The target is a chemotaxis protein from Pseudomonadota, possibly a single domain of it.

Target sequence: MRHDPKLAILADLLRRVDGLAAQRGHVSVPRLHDEVDQIRHIARAFRVDSVGDLAATLQSVLSLDGLDSVILSYLDRMRDAIADELPPLDNILPPAAAPATVHRLHA

Starting minibinder sequence: MSLEELKEALEEAREIVEEAERESGEEKAYPLVKTLFREFVEAYRDAAEDEDDEEALRKVRQRRENFQELVRALRRRLRRRR

Folding the sequences together gives this model.
Amino acid sequence: MRHDPKLAILADLLRRVDGLAAQRGHVSVPRLHDEVDQIRHIARAFRVDSVGDLAATLQSVLSLDGLDSVILSYLDRMRDAIADELPPLDNILPPAAAPATVHRLHA
Amino acid sequence: MSLEELKEALEEAREIVEEAERESGEEKAYPLVKTLFREFVEAYRDAAEDEDDEEALRKVRQRRENFQELVRALRRRLRRRR
Repeated sequence: MRHDPKLAILADLLRRVDGLAAQRGHVSVPRLHDEVDQIRHIARAFRVDSVGDLAATLQSVLSLDGLDSVILSYLDRMRDAIADELPPLDNILPPAAAPATVHRLHA
Repeated sequence: MSLEELKEALEEAREIVEEAERESGEEKAYPLVKTLFREFVEAYRDAAEDEDDEEALRKVRQRRENFQELVRALRRRLRRRR
């Protein structure tokens, strides 16, 4: 199996998005804004434009108080956008002649 | 959601933007209002194309709620800035 640079970027973005969800409420808003800015920059640089667009809007949401549910909504949408860029699991498994076990992911 | 409710949401968004412009000039909230409203309208349009699409209907509800939360936050902020 060869290394996929796009896959590494998507994994990094996902780790950062999950980190944002965990840090919310524990770190300052300027720090959250900086983390979202990093996500936006990375996504744009590697042409994951759906994530970049979501990050840009989330930066604006963070400038206002009382929008926690909107923040969570955008984090979930980022996770979905990253998942949409990933190859399906059956594309990762070798195409053997024997039947493979398939786990259906929630859409 | 009815077309009547969509028209009411659009009027409310316009009023909030106009009040904010009068009170404090341009702020990041103005582009955000347009963005979240556009997302709501687009989701509404997509759901109208296939009314059996449960995920499309869920997106409409989510986008509508996001816009309504934004409207509530902006009204509270403007009241504080008298």

Binding has not been measured, and every structure and outcome described here is a computed prediction.

The first variant carries R14E, in helix 1 of the binder, and E26N, in a loop. Neither original residue keeps a steady contact with the target. The variant is a better predicted binder than the starting design. The new residues also lack steady contacts, so the interface does not explain the gain. Both mutations are kept, and this variant becomes the parent, the design on which further mutations are made and judged.

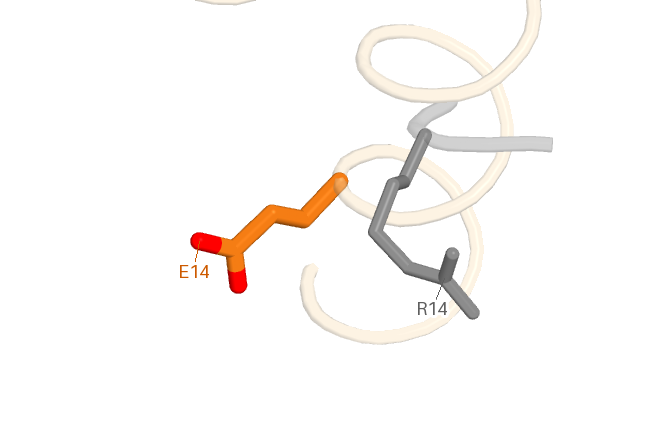
R14E, with the old binder laid onto the new pose and no target residue near enough to draw; close-ups show old side chains in gray, new ones in orange and target residues in blue. The close-ups each come from a single predicted structure, whose polar contacts are dashed; some don't hold up in repeat predictions, and the text doesn't count them.

The next variant combines K28N and E39Y. In the parent, loop residue K28 grazes target S63, while E39 in helix 2 forms a hydrogen bond with target Y74 and a salt bridge with target R77. The modelled interface deteriorates sharply, and the binder can no longer be placed reliably. Tyrosine lacks the charge for a salt bridge, which is a likely cause, although K28N may contribute. The parent is retained.

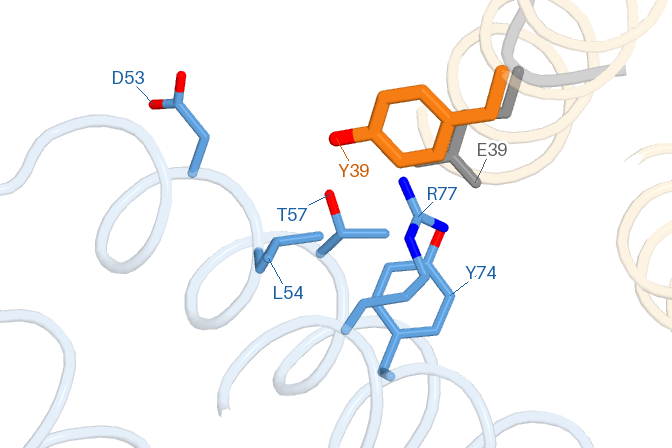
E39Y laid onto the parent's pose, with target D53, L54, T57, Y74 and R77.

L32P and N66V alter two helices at once. L32 in helix 2 rests against target S60 and V61, and N66 in helix 3 touches target V70 while hydrogen bonding to target S73. The pair is predicted to diminish binding greatly and is discarded. No dependable complex emerges. Proline tends to disrupt helices and valine's side chain cannot form a hydrogen bond, so either could be responsible.

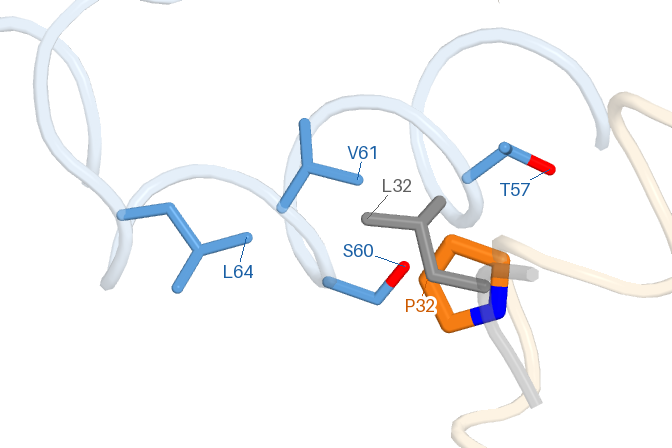
L32P beside target T57, S60, V61 and L64.

Within helix 2, L36N is paired with E39L. L36 lightly brushes target T57 and Y74, and E39 makes its polar contacts with target Y74 and R77. This variant is a far poorer predicted binder, and the parent stands. Its position on the target is uncertain. Leucine at 39 can replace neither the hydrogen bond nor the salt bridge, and asparagine at 36 may remove useful nonpolar surface beside them.

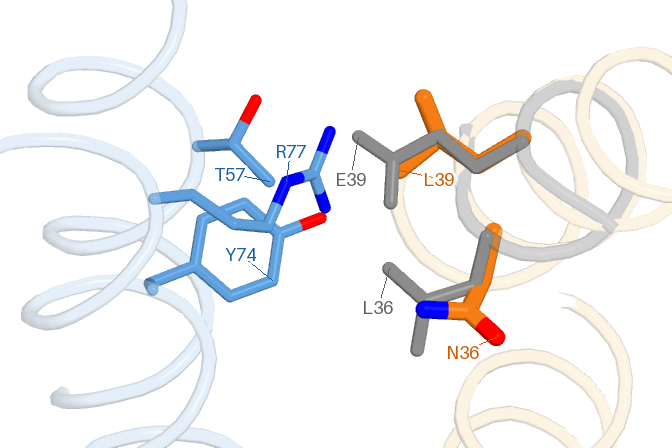
E39L and L36N laid onto the parent's pose, near target T57, Y74 and R77.

E39L appears again, now with R63A in helix 3. Both original residues meet target R77: E39 through its salt bridge, and R63 by lying against it despite their shared positive charge. Predicted binding diminishes steeply, with no reliable binding mode, and neither mutation is kept. Any relief of charge repulsion seems too small to offset the loss of the glutamate's bonds and the arginine's packing.

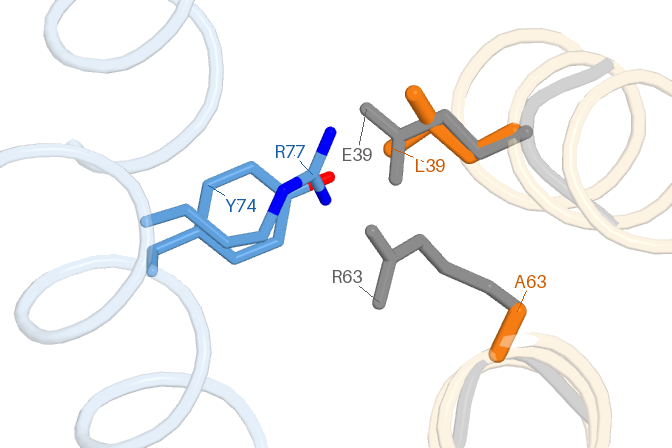
E39L and R63A laid onto the parent's pose, with target Y74 and R77.

Q62E and A73V both fall in helix 3, where Q62 touches target S73 and A73 touches target L67. The modelled interface improves. E62 now hydrogen bonds to target S73, V73 reaches target G66 as well as L67, and the unchanged binder residue E69 gains contact with target L67. A carboxylate is a good acceptor for a serine hydroxyl, and valine offers the target's loop more nonpolar surface than alanine. Either or both may account for the gain, and both enter the parent.

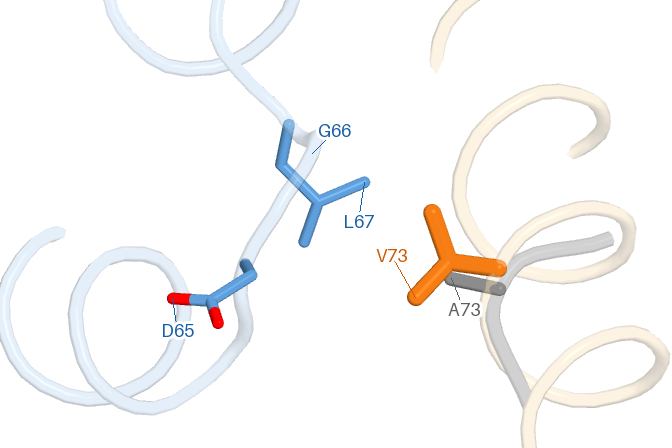
A73V next to target D65, G66 and L67.

On this parent, E62K is combined with R77Y. E62 holds the hydrogen bond to target S73, and the binder's R77, in helix 3, lies against target L64. The result is a much poorer predicted binder and is set aside. Y77 still touches target L64 and even adds a hydrogen bond to the backbone of target D65. However, K62 has no steady partner, and binder E69 loses contact with target L67. These losses plausibly outweigh the new bond.

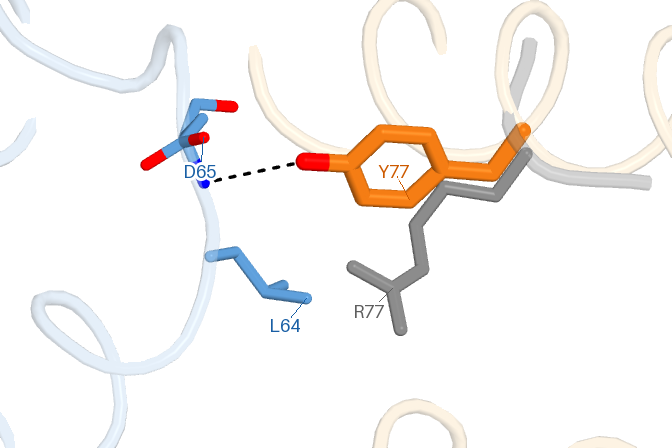
Binder mutation R77Y with target L64 and D65.

L36Y enlarges a residue that only skims target T57 and Y74, while R63E reverses the charge lying against target R77. Together they are predicted to diminish binding severely, so the parent is unchanged. The model finds no convincing placement. Glutamate beside arginine looks attractive on paper, but R63 may supply useful packing, or tyrosine at 36 may crowd the interface.

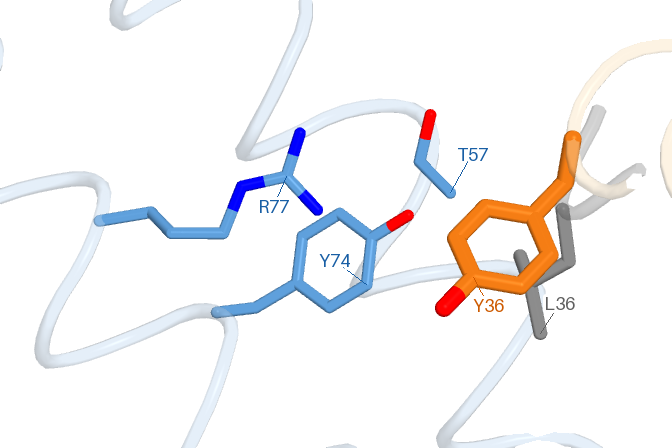
L36Y laid onto the parent's pose, near target T57, Y74 and R77.

Another variant joins R63E to L32N, replacing the arginine beside target R77 and the leucine on target S60 and V61. The modelled interface deteriorates greatly, leaving no trustworthy pose, and the variant is dropped. Polar asparagine is probably a poor partner for target V61. Because R63E is again accompanied by a second mutation, its own effect remains unresolved.

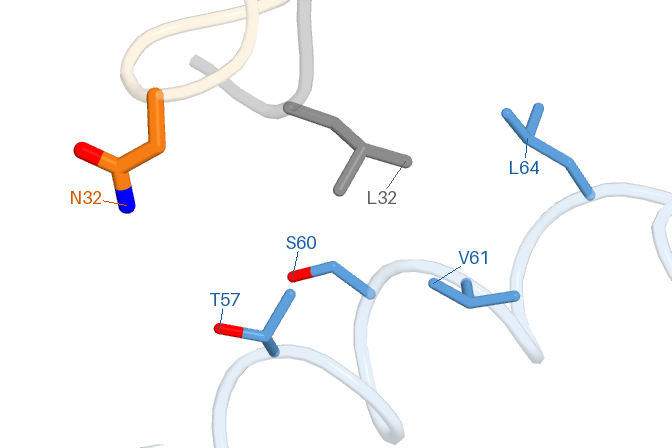
L32N laid onto the parent's pose, with target T57, S60, V61 and L64.

L32F and N66M introduce larger nonpolar side chains where L32 meets target S60 and V61 and N66 meets target V70 and S73. This is a far poorer predicted binder, with no well-defined complex, and it is not carried forward. Phenylalanine may fit badly in the space that leucine occupies, and methionine gives up the amide that bonds to target S73.

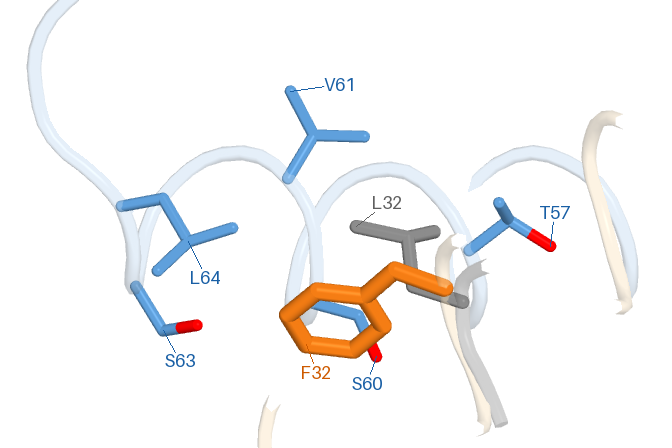
L32F laid onto the parent's pose, among target T57, S60, V61, S63 and L64.

E39S and E62K replace two glutamates, the first bonded to target Y74 and R77 and the second to target S73. The combination is predicted to diminish binding drastically, and the parent stays. The binder has no reliable orientation. Serine is uncharged and probably too short to stand in for E39, while lysine cannot accept a hydrogen bond as E62 can.

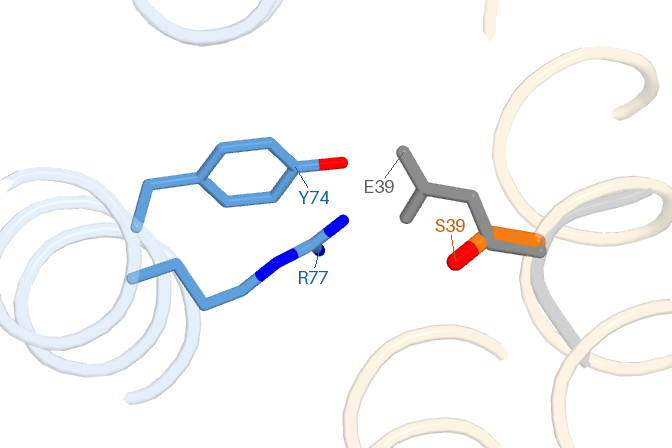
E39S laid onto the parent's pose, with target Y74 and R77.

K7R in helix 1 is tested with L74Y in helix 3. K7 has no steady target contact, and L74 makes only marginal contact with target L64 in the current parent. The pair is predicted to boost binding. Neither new side chain steadily touches the target, but binder K28 and A29 now settle against target L64, and K28 hydrogen bonds to the backbone of target S63. The benefit may therefore be indirect, perhaps a small shift in how the helices sit. Both mutations join the parent.

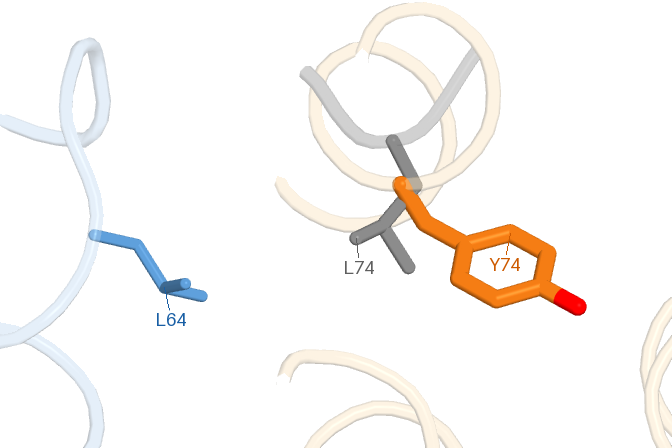
Binder mutation L74Y near target L64.

E62Y and N66H put rings at the two positions that hydrogen bond to target S73, with N66 also touching target V70. The variant is a poorer predicted binder and is not adopted. H66 keeps the contact with target V70, but Y62 has no steady partner, and both hydrogen bonds disappear. Elsewhere, binder L36 gains contact with target Y74 while K28 loses contact with target L64. Leaving target S73 without these partners is a likely cost.

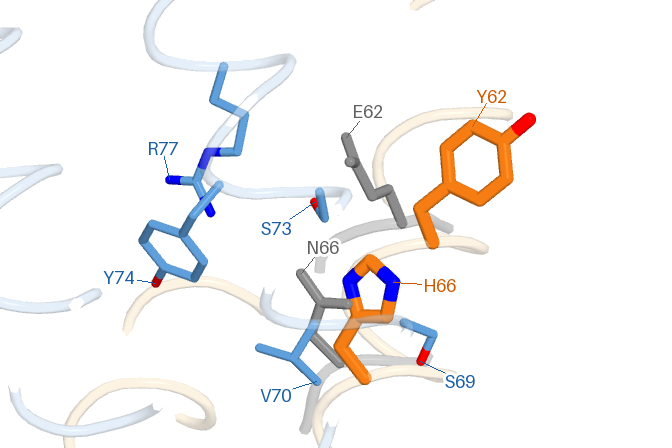
N66H and E62Y with target S69, V70, S73, Y74 and R77.

N66I and E69I change neighbouring turns of helix 3. N66 contacts target V70 and S73, and E69 lies against target L67 and V70. The modelled interface deteriorates badly, no credible pose remains, and the parent is kept. Although isoleucine might seem suited to these nonpolar neighbours, it cannot hydrogen bond to target S73, and its branched shape may fit poorly at either position.

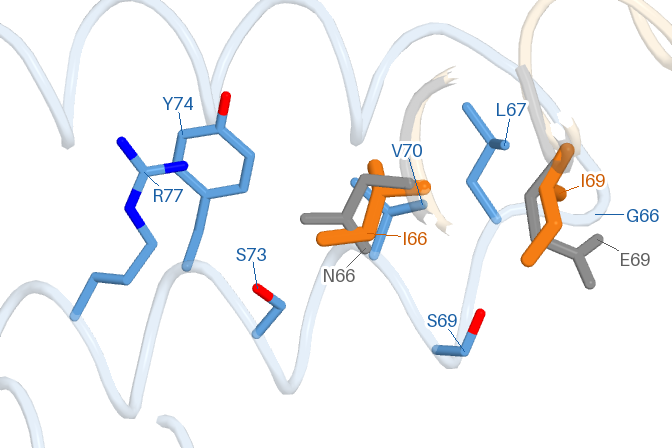
E69I and N66I laid onto the parent's pose, with target residues including L67, V70 and S73.

E62A shortens a side chain that touches and hydrogen bonds to target S73, and R77K makes a conservative exchange in the binder beside target L64. Predicted binding diminishes, so neither is retained. K77 still touches target L64, but A62 makes no steady contact, and binder K28 loses its hold on target S63 and L64. The missing interactions at positions 62 and 28 probably explain the decline.

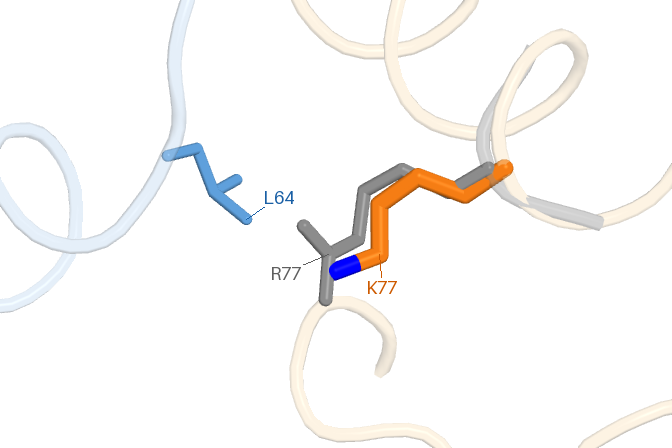
Binder mutation R77K beside target L64.

K28M and L70N alter residues facing the target's loop. K28 bonds to the backbone of target S63 and touches target L64, while L70 in helix 3 rests on target L67. The variant is a much poorer predicted binder and is rejected. It cannot be positioned with confidence. Methionine lacks lysine's hydrogen-bonding amino group, and asparagine puts a polar group at a leucine-to-leucine contact, so both may do harm.

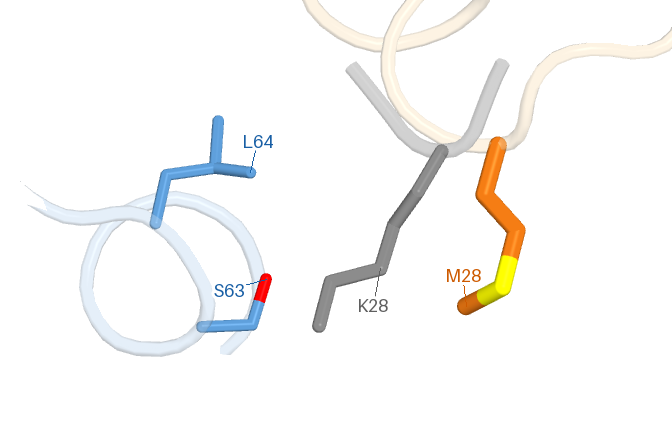
K28M laid onto the parent's pose, with target S63 and L64.

N66F and V73M add bulk to helix 3, where N66 meets target V70 and S73 and V73 meets target G66 and L67. They are predicted to diminish binding greatly, and the parent is left as it is. No reliable complex is obtained. Phenylalanine cannot supply asparagine's hydrogen bond, and methionine may be too long for the space beside the target's loop.

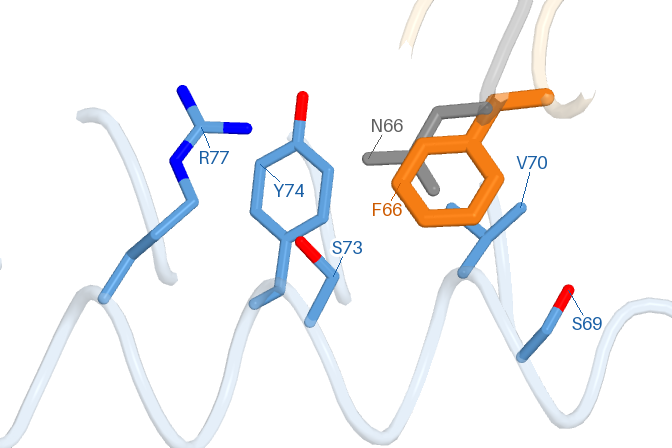
N66F among target S69, V70, S73, Y74 and R77.

The best design overall carries K7R, R14E, E26N, Q62E, A73V and L74Y. It is a far better predicted binder than the starting design, and its interface is modelled with confidence.

Final sequence: MSLEELREALEEAEEIVEEAERESGNEKAYPLVKTLFREFVEAYRDAAEDEDDEEALRKVRERRENFQELVRVYRRRLRRRR

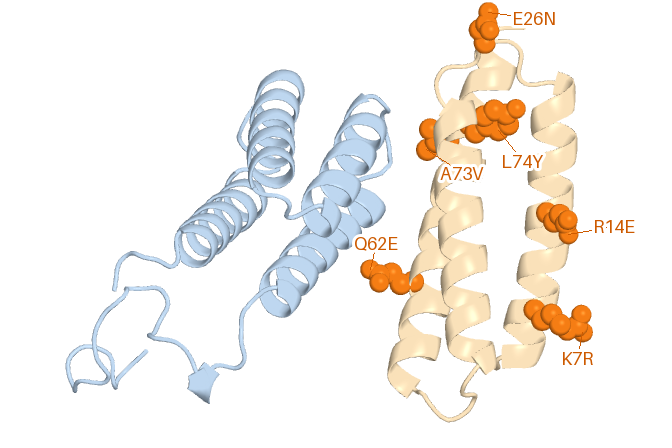
The final complex, with the target in pale blue, the binder in pale orange and the side chains that differ from the start as orange spheres.

The predictions favor a binder that satisfies the target's polar groups and covers its nonpolar ones, although the paired mutations make each position's role an inference. The polar contacts call for glutamate at binder position 39, facing target Y74 and R77, and for glutamate at 62 and asparagine at 66, both hydrogen bonding to target S73. Nonpolar packing favors aliphatic side chains of moderate size: L32 against target S60 and V61, and L70 and V73 against target L67. Binder E69 adds cover over target L67 and V70. Binder K28, A29 and R77 surround target L64, with the lysine also bonding to the backbone of target S63.

The predictions disfavor trading these hydrogen-bonding residues for hydrophobic ones, removing the acid at 39, or placing lysine at 62. They also argue against proline, asparagine or phenylalanine at 32, and asparagine or tyrosine at 36. Even binder R63, despite the like charge of target R77, appears best left in place, since every variant that replaces it is a far poorer predicted binder.